# A nanobody against the bacterial protein XisI

Target sequence: MDKLNQYQTIIQDLLLEHAKTKPAYGDIEVDVSFDAERHHYQIWHTGWLQKRWVHHCPMHFTIRNNKIWLLANSTEYDLAQELVEQGVPKQDIVLGFHPSYMRELSDYAVG

Starting nanobody: QVQLQESGGGLVQAGGSLRLSCAASGNEYGIKIMGWYRQAPGKEREFVAAINYKGKTEYADSVKGRFTISRDNAKNTVYLQMNSLKPEDTAVYYCASENERYWGQGTQVTVSS

Modelled complex:
């Protein structure tokens, strides 16, 4: 079994589903950005909310050593749990936005 | 939306004790780790302690043995018992959720010598 291909598909499908929902306010575009060679998978929000330029990445995954690293989640969705629901073992998920001492407190892998 | 509200700060003499509380309210996004951070004037915010929903804890080296973090899951409240306080513990203490998405407004702790 090729974990890398399986995890890439799970991540891409998850992000494409989330990208169908736009922010409720503003003139904000939602785009996916997939780099399958470097294994970075992102959603980007860009646009204007009133007089403020919005430019941020609410969701970001990478794959390292056959584990999925969640590098950004500024949403209310539990993205790590969504991966578990798609069949990813908790030991293959790393909450990368946490420092190592916080990862020791999670149900997911330290690294 | 999650709201975090700290309480229990104040002025205390060195060697004294304080107990901080952080009450969480709002949706059940599944906050699994809660933590305390502090910031002294002119300094960067620093980690103090964290606890997960199963009761496992982590502490900054500077507070180990003096501070105890605990959690009451029925009340969605996290506590920080601060003993043997030192003037260097003087700071605004913030409660924060995992991933640091939600922050309380802070409570001042002042330790006089």
């Amino acid at each position: 079994m090729d974990k890398l291909n399986q995890y890439q598909t799970i991540i891409q499908d998850l992000l494409l589903e989330h990208a169908k929902t736009k922010p409720a306010y503003g003139d904000i575009e939602v785009d996916v950005s997939f780099d399958a060679e470097r294994h970075h998978y992102q959603i980007w929000h860009t646009g204007w909310l009133q007089k403020r330029w919005v430019h941020h990445c609410p969701m970001h995954f990478t794959i390292r050593n056959n584990k999925i690293w969640l590098l950004a989640n500024s949403t209310e969705y539990d993205l790590a749990q969504e991966l578990v629901e798609q069949g990813v073992p908790k030991q293959d998920i790393v909450l990368g936005f946490h420092p190592s001492y916080m990862r020791e407190l999670s149900d997911y892998a330290v690294g | 939306q999650v709201q975090l509200q700290e309480s229990g700060g104040g002025l205390v003499q060195a060697g004294g004790s304080l107990r901080l509380s952080c009450a969480a309210s709002g949706n059940e996004y599944g906050i699994k780790i809660m933590g305390w951070y502090r910031q002294a004037p002119g300094k960067e915010r620093e980690f103090v302690a964290a606890i997960n929903y199963k009761g496992k804890t982590e502490y900054a080296d500077s507070v180990k043995g003096r501070f105890t973090i605990s959690r009451d899951n029925a009340k969605n409240t996290v506590y920080l018992q601060m003993n043997s306080l030192k003037p260097e513990d003087t700071a605004v203490y913030y409660c924060a959720s995992e991933n640091e998405r939600y922050w309380g407004q802070g409570t001042q702790v002042t330790v006089s010598s």

The site on XisI combined a largely hydrophobic helical face (Tyr101, Met102, Glu104, Leu105) with neighbouring Phe97, His98, Ser106 and Asp107, and a polar stretch from Asn73 to Asp78. Numbering runs sequentially along each chain, without an antibody scheme. All structures and binding outcomes here were computed, and none came from an assay.

## Round 1: Positions 33 and 99

The binder received methionine in place of Ile33 and phenylalanine in place of Asn99. Ile33, in CDR1, had packed against target Met102, Leu105 and Ser106, and Asn99, in CDR3, against target Phe97. Carrying both mutations, the binder was predicted to bind worse than the starting design, which remained the current lead. No reliable pose emerged, and neither mutation could be singled out.

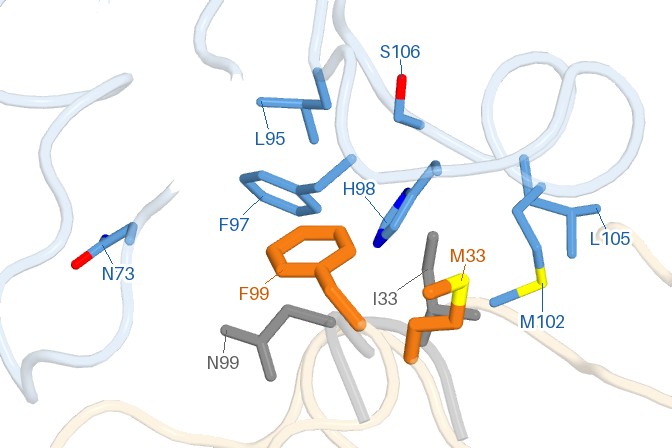
Binder Met33 and Phe99 overlaid on the earlier pose near target Phe97, Met102 and Leu105, with old side chains gray, new ones orange and target residues blue. Each close-up shows one of several predicted models, with close polar atoms joined by dashes; a bond that most other predictions lack is treated as absent in the text.

## Round 2: Position 31

Leucine was tried in place of binder Ile31, a CDR1 residue with no consistent target contact. Modelled binding rose, and the variant became the current lead. Leucine made no lasting contact either, so the contacts left the gain unexplained.

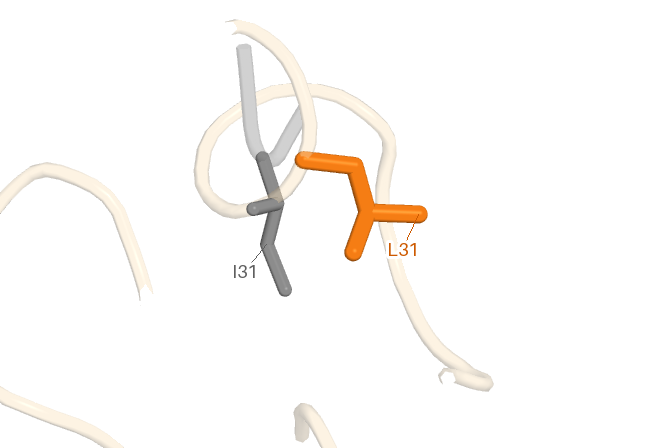
Leucine in place of binder Ile31, with no target residue near enough to draw.

## Round 3: Position 52

In CDR2, binder Asn52 lay against target Leu105 and hydrogen-bonded to its backbone. Tyrosine in place of Asn52 was predicted to worsen binding greatly and was discarded. The variant could not be placed with confidence. A long aromatic side chain probably could not fit where the short amide had reached the backbone.

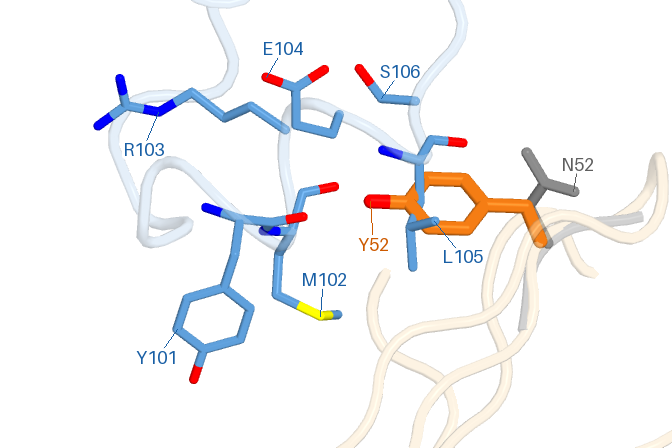
Tyrosine in place of binder Asn52, overlaid on the earlier pose near target Glu104, Leu105 and Ser106.

## Round 4: Position 99

With tyrosine in place of binder Asn99, which had rested on target Phe97, predicted binding stayed about level, and the current lead was retained. The ring packed against target His98, Pro99 and Met102. Binder Arg101 gained a salt bridge to target Glu76, while binder Glu98 lost a backbone hydrogen bond to target His98. These changes may have cancelled out.

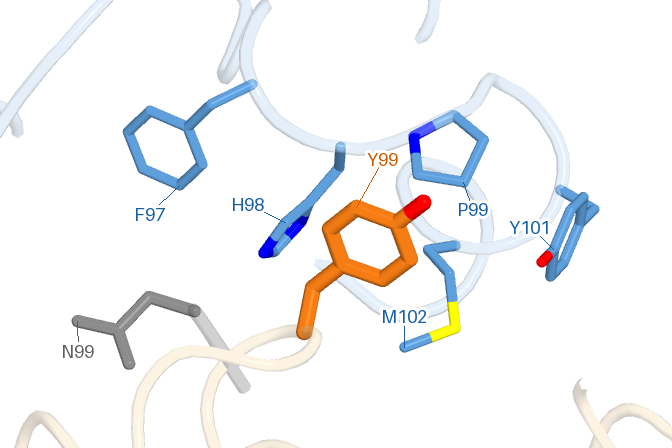
Tyrosine in place of binder Asn99 near target His98, Pro99 and Met102, with the earlier binder overlaid on the new pose.

## Round 5: Position 98

Binder Glu98, in CDR3, packed against target His98 and made a backbone hydrogen bond to it. Carrying alanine in place of Glu98, the binder was predicted to bind better and became the current lead. The hydrogen bond survived, and the methyl group settled against target Met102. A small nonpolar group probably suited this hydrophobic neighbour better than a long charged one.

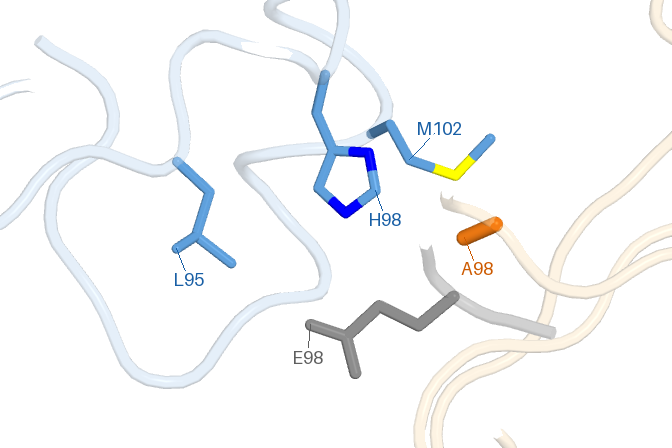
Alanine in place of binder Glu98, near target Leu95, His98 and Met102.

## Round 6: Positions 30 and 32

Leucine in place of Gly30 and arginine in place of Lys32 were tried together in the binder's CDR1. Gly30 had no regular contact, and Lys32 formed a salt bridge with target Asp107. Computed binding rose, and both were carried forward.

Leu30 only grazed target Glu76. Arg32 paired with target Asp78, while binder Lys54 regained a salt bridge to Asp107 seen in the starting design. Giving each aspartate its own positive partner may have helped, although the two mutations were not separated.

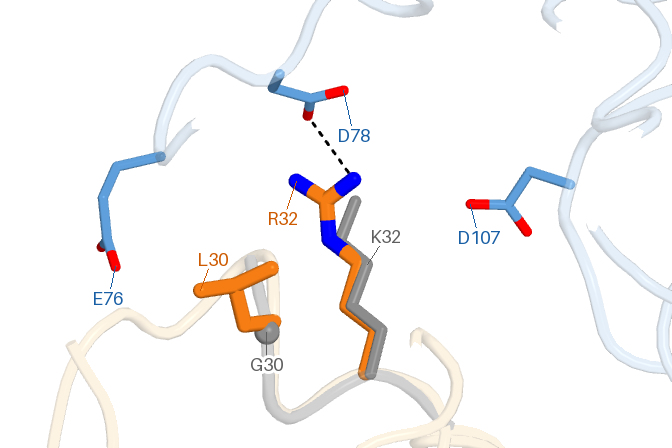
Leucine in place of binder Gly30 and arginine in place of Lys32, with target Glu76, Asp78 and Asp107.

## Round 7: Position 99

In the current lead, binder Asn99 only brushed target His98. Aspartate in place of Asn99 was predicted to improve binding and was adopted. Asp99 packed against target Phe97, and binder Arg101 gained a hydrogen bond to the backbone of target Thr75. No salt bridge appeared, so the charge may have acted indirectly, by positioning CDR3.

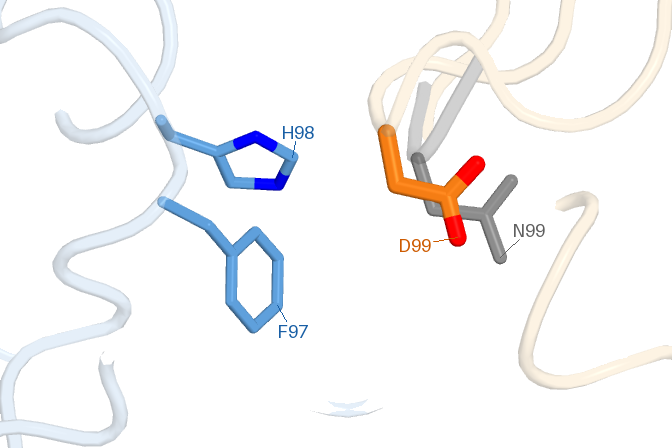
Aspartate in place of binder Asn99, beside target Phe97 and His98.

## Round 8: Position 98

With leucine in place of binder Ala98, which had packed against target Met102, predicted binding went down sharply, and alanine was kept. Leucine met target His98 instead, and binder Phe47 and Ala50 also lost touch with Met102. Like the original glutamate, it may have been too large to let the binder close around that methionine.

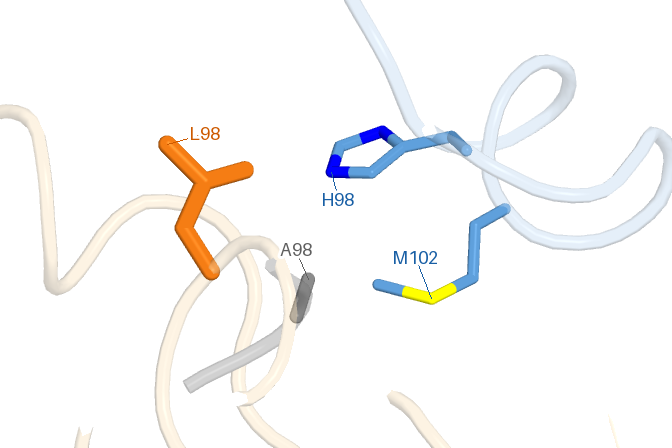
Leucine in place of binder Ala98, near target His98 and Met102.

## Round 9: Position 58

Binder Glu58, in CDR2, lay against target Leu105. Carrying isoleucine in place of Glu58, the binder was predicted to bind much like the current lead, which stood. Isoleucine touched both Leu105 and Tyr101 of the target, but the extra hydrophobic contact brought no evident benefit.

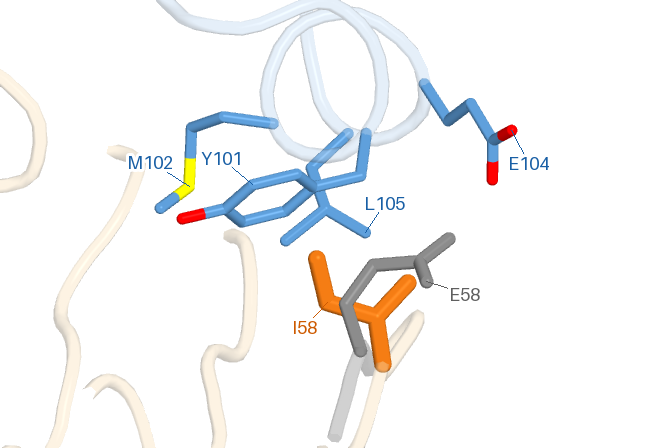
Isoleucine in place of binder Glu58, near target Tyr101 and Leu105.

## Round 10: Position 57

Aspartate was tried in place of binder Thr57, a CDR2 residue that skimmed target Leu105. Modelled binding held steady, and threonine stayed. Aspartate touched Leu105 just as lightly, suggesting that the side chain lay mostly outside the interface.

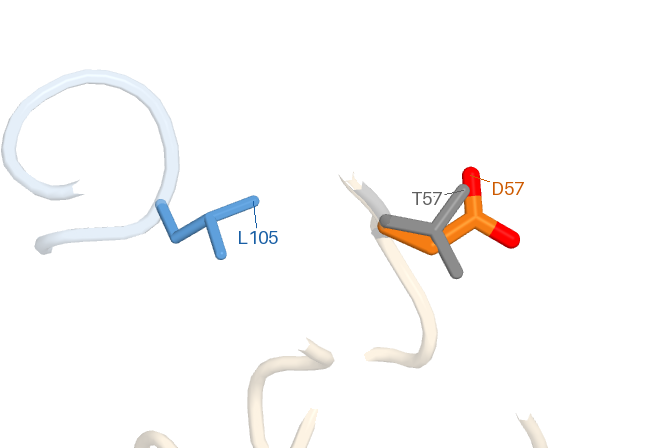
Aspartate in place of binder Thr57, with target Leu105.

## Round 11: Position 99

Binder Asp99 rested on target Phe97. Leucine in place of Asp99 was predicted to worsen binding greatly and was dropped. Leucine packed against target Phe97 and His98, and binder Arg101 gained a hydrogen bond to the backbone of target Asn73. However, binder Phe47 and Ala98 lost target Met102, and binder Asn27 lost a hydrogen bond to target Glu76.

Bulk alone seemed an unlikely cause, since tyrosine had matched asparagine in round 4. Aspartate may instead have supported a loop arrangement on which those other contacts depended.

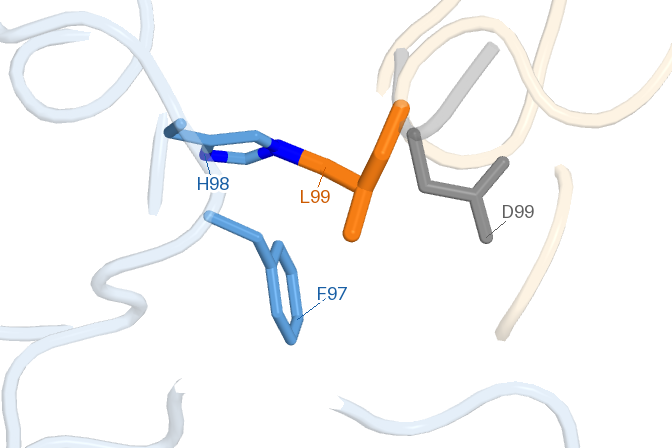
Leucine in place of binder Asp99, beside target Phe97 and His98.

## Round 12: Positions 51 and 102

The binder received leucine in place of Ile51 and lysine in place of Tyr102. Ile51, in CDR2, had grazed target Leu105, and Tyr102, in CDR3, had hydrogen-bonded to target Glu76. Predicted binding went down steeply, and neither mutation was kept.

Leu51 still grazed Leu105, but Lys102 found no stable partner despite the nearby acid. Binder Ala98 lost target Met102, and binder Arg101 lost its bond to the target Thr75 backbone. A disturbed CDR3 was plausible, though Leu51 could also have contributed.

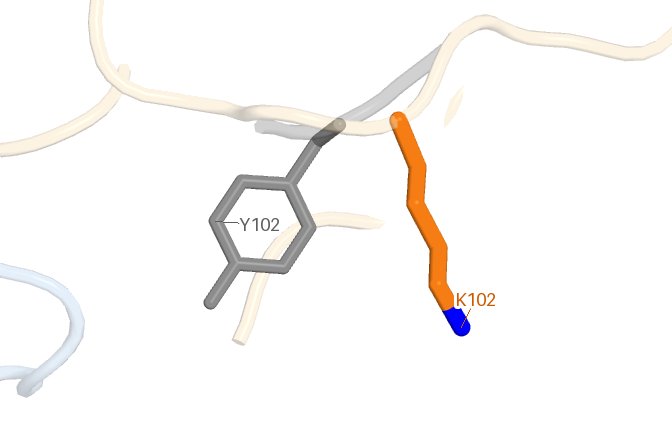
Lysine in place of binder Tyr102, with the earlier binder overlaid on the new pose and no target residue near enough to draw.

## Round 13: Position 57

Binder Thr57 still had only slight contact with target Leu105. Carrying phenylalanine in place of Thr57, the binder was predicted to bind about as well as the current lead, which was unchanged. Even this large ring merely brushed Leu105, again suggesting a peripheral position.

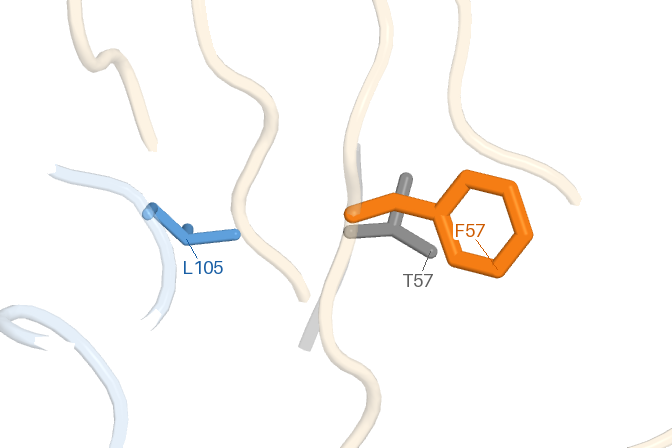
Phenylalanine in place of binder Thr57, with target Leu105.

## Round 14: Positions 53 and 99

Aspartate in place of binder Tyr53 was tried with tyrosine in place of binder Asp99. Tyr53, in CDR2, had packed against and hydrogen-bonded to target Asp107, while Asp99 had touched target Phe97. Computed binding dropped a long way, and the pair was discarded.

Asp53 made no consistent contact, perhaps repelled by Asp107. Tyr99 spread over target Leu95, Phe97 and His98, and binder Arg101 bonded to the target Asn73 backbone. As in round 11, binder Ala98 lost target Met102 and binder Asn27 lost hydrogen bonding to target Glu76. Either mutation, or both, could have been responsible.

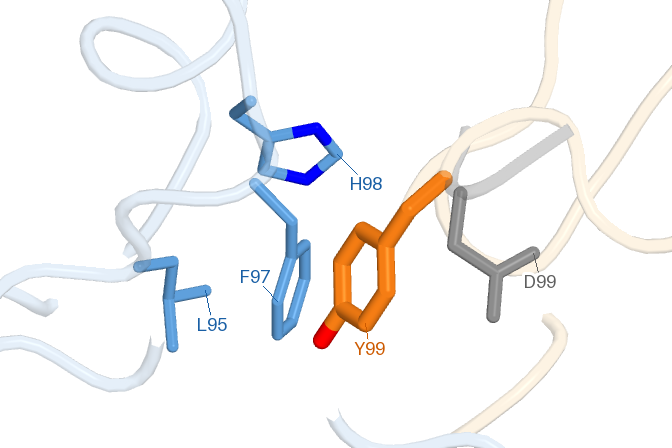
Tyrosine in place of binder Asp99, near target Leu95, Phe97 and His98.

## Round 15: Positions 27 and 56

Binder Asn27, in CDR1, hydrogen-bonded to both the backbone and side chain of target Glu76. Binder Lys56, in CDR2, bonded to the target Glu104 backbone and lay across target Leu105. Histidine in place of Asn27, together with tyrosine in place of Lys56, was predicted to worsen binding greatly, and the current lead stood.

His27 packed against Glu76 but kept only the side-chain bond, and Tyr56 scarcely reached Leu105. Binder Tyr29 exchanged a bond to target Asn73 for one to the Glu76 backbone. Each mutated position had lost a bond to the target backbone, a likely cost that could not be apportioned between them.

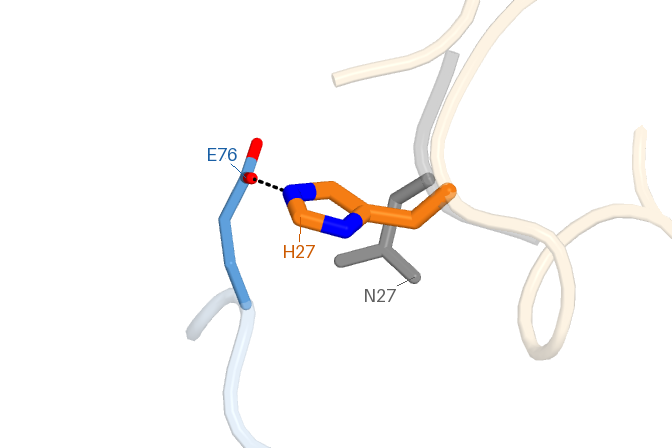
Histidine in place of binder Asn27, beside target Glu76.

## Round 16: Position 29

Binder Tyr29, in CDR1, packed against target Tyr77 and Asp78 and hydrogen-bonded to target Asn73 and the Tyr77 backbone. With aspartate in place of Tyr29, predicted binding went down sharply, so tyrosine remained. No dependable pose was found. The mutation probably removed useful ring packing while bringing a negative charge close to target Glu76 and Asp78.

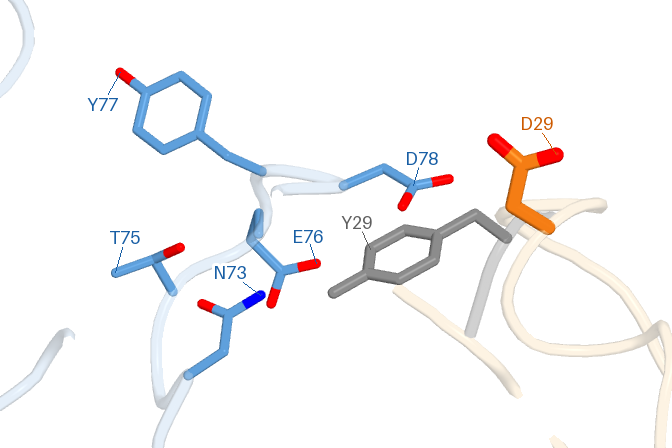
Aspartate in place of binder Tyr29, near target Asn73, Glu76, Tyr77 and Asp78.

## Round 17: Position 32

Binder Arg32 formed a salt bridge with target Asp78. Carrying tyrosine in place of Arg32, the binder was predicted to bind worse, and arginine was retained. Tyr32 hydrogen-bonded to target Asp107, while binder Tyr53 lost both its bond and its packing there. The mutation apparently gave up a charge pair only to compete for an occupied partner.

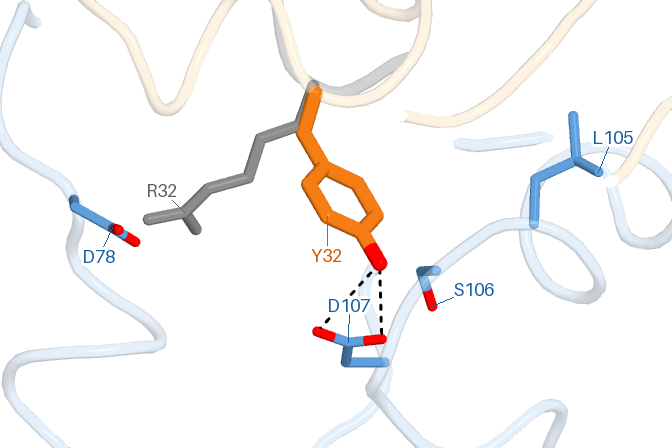
Tyrosine in place of binder Arg32, near target Asp78, Ser106 and Asp107.

## The resulting design

The best design was the lead from round 7, carrying Leu30, Leu31, Arg32, Ala98 and Asp99. It was predicted to bind far better than the starting nanobody, with a confidently modelled interface.

Final sequence: QVQLQESGGGLVQAGGSLRLSCAASGNEYLLRIMGWYRQAPGKEREFVAAINYKGKTEYADSVKGRFTISRDNAKNTVYLQMNSLKPEDTAVYYCASADERYWGQGTQVTVSS

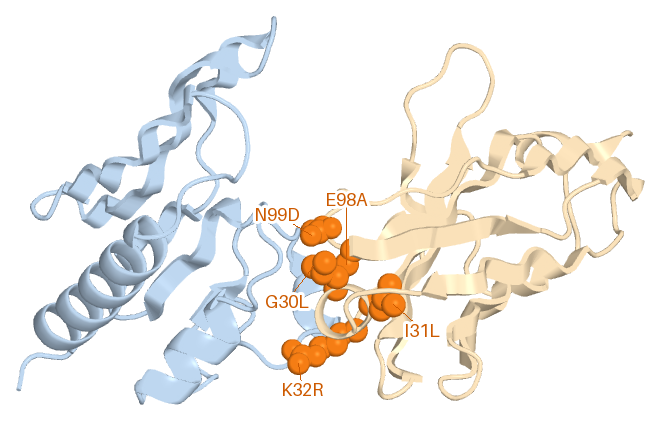
The final complex, with the target pale blue, the binder pale orange and side chains that differ from the start as orange spheres.

## What XisI wants from a binder

The predictions favored a close nonpolar fit around target Met102 and Leu105, supplied by binder Ile33, Phe47, Ala50 and a small Ala98. Alongside it, binder Asn52 and Lys56 hydrogen-bonded to the target backbone. Aspartate was the preferred residue at binder position 99, beside target Phe97.

At the target's acidic residues, the models favored positive charges and hydrogen-bond donors from the binder: Arg32 for Asp78, Tyr53 and Lys54 for Asp107, and Asn27 and Tyr102 for Glu76. Binder Tyr29 added ring packing and hydrogen bonds around target Asn73 and Tyr77, and binder Arg101 engaged the backbone of target Ser74 and Thr75. Leucine was preferred at binder position 31 for no visible reason, while positions 57 and 58 tolerated the changes tried.

The predictions argued against bulk at binder positions 52 and 98, against an acid at 29, and against giving up Arg32 or Asp99. Added hydrophobic contact was not enough to improve predicted binding, particularly when packing on target Met102 was lost.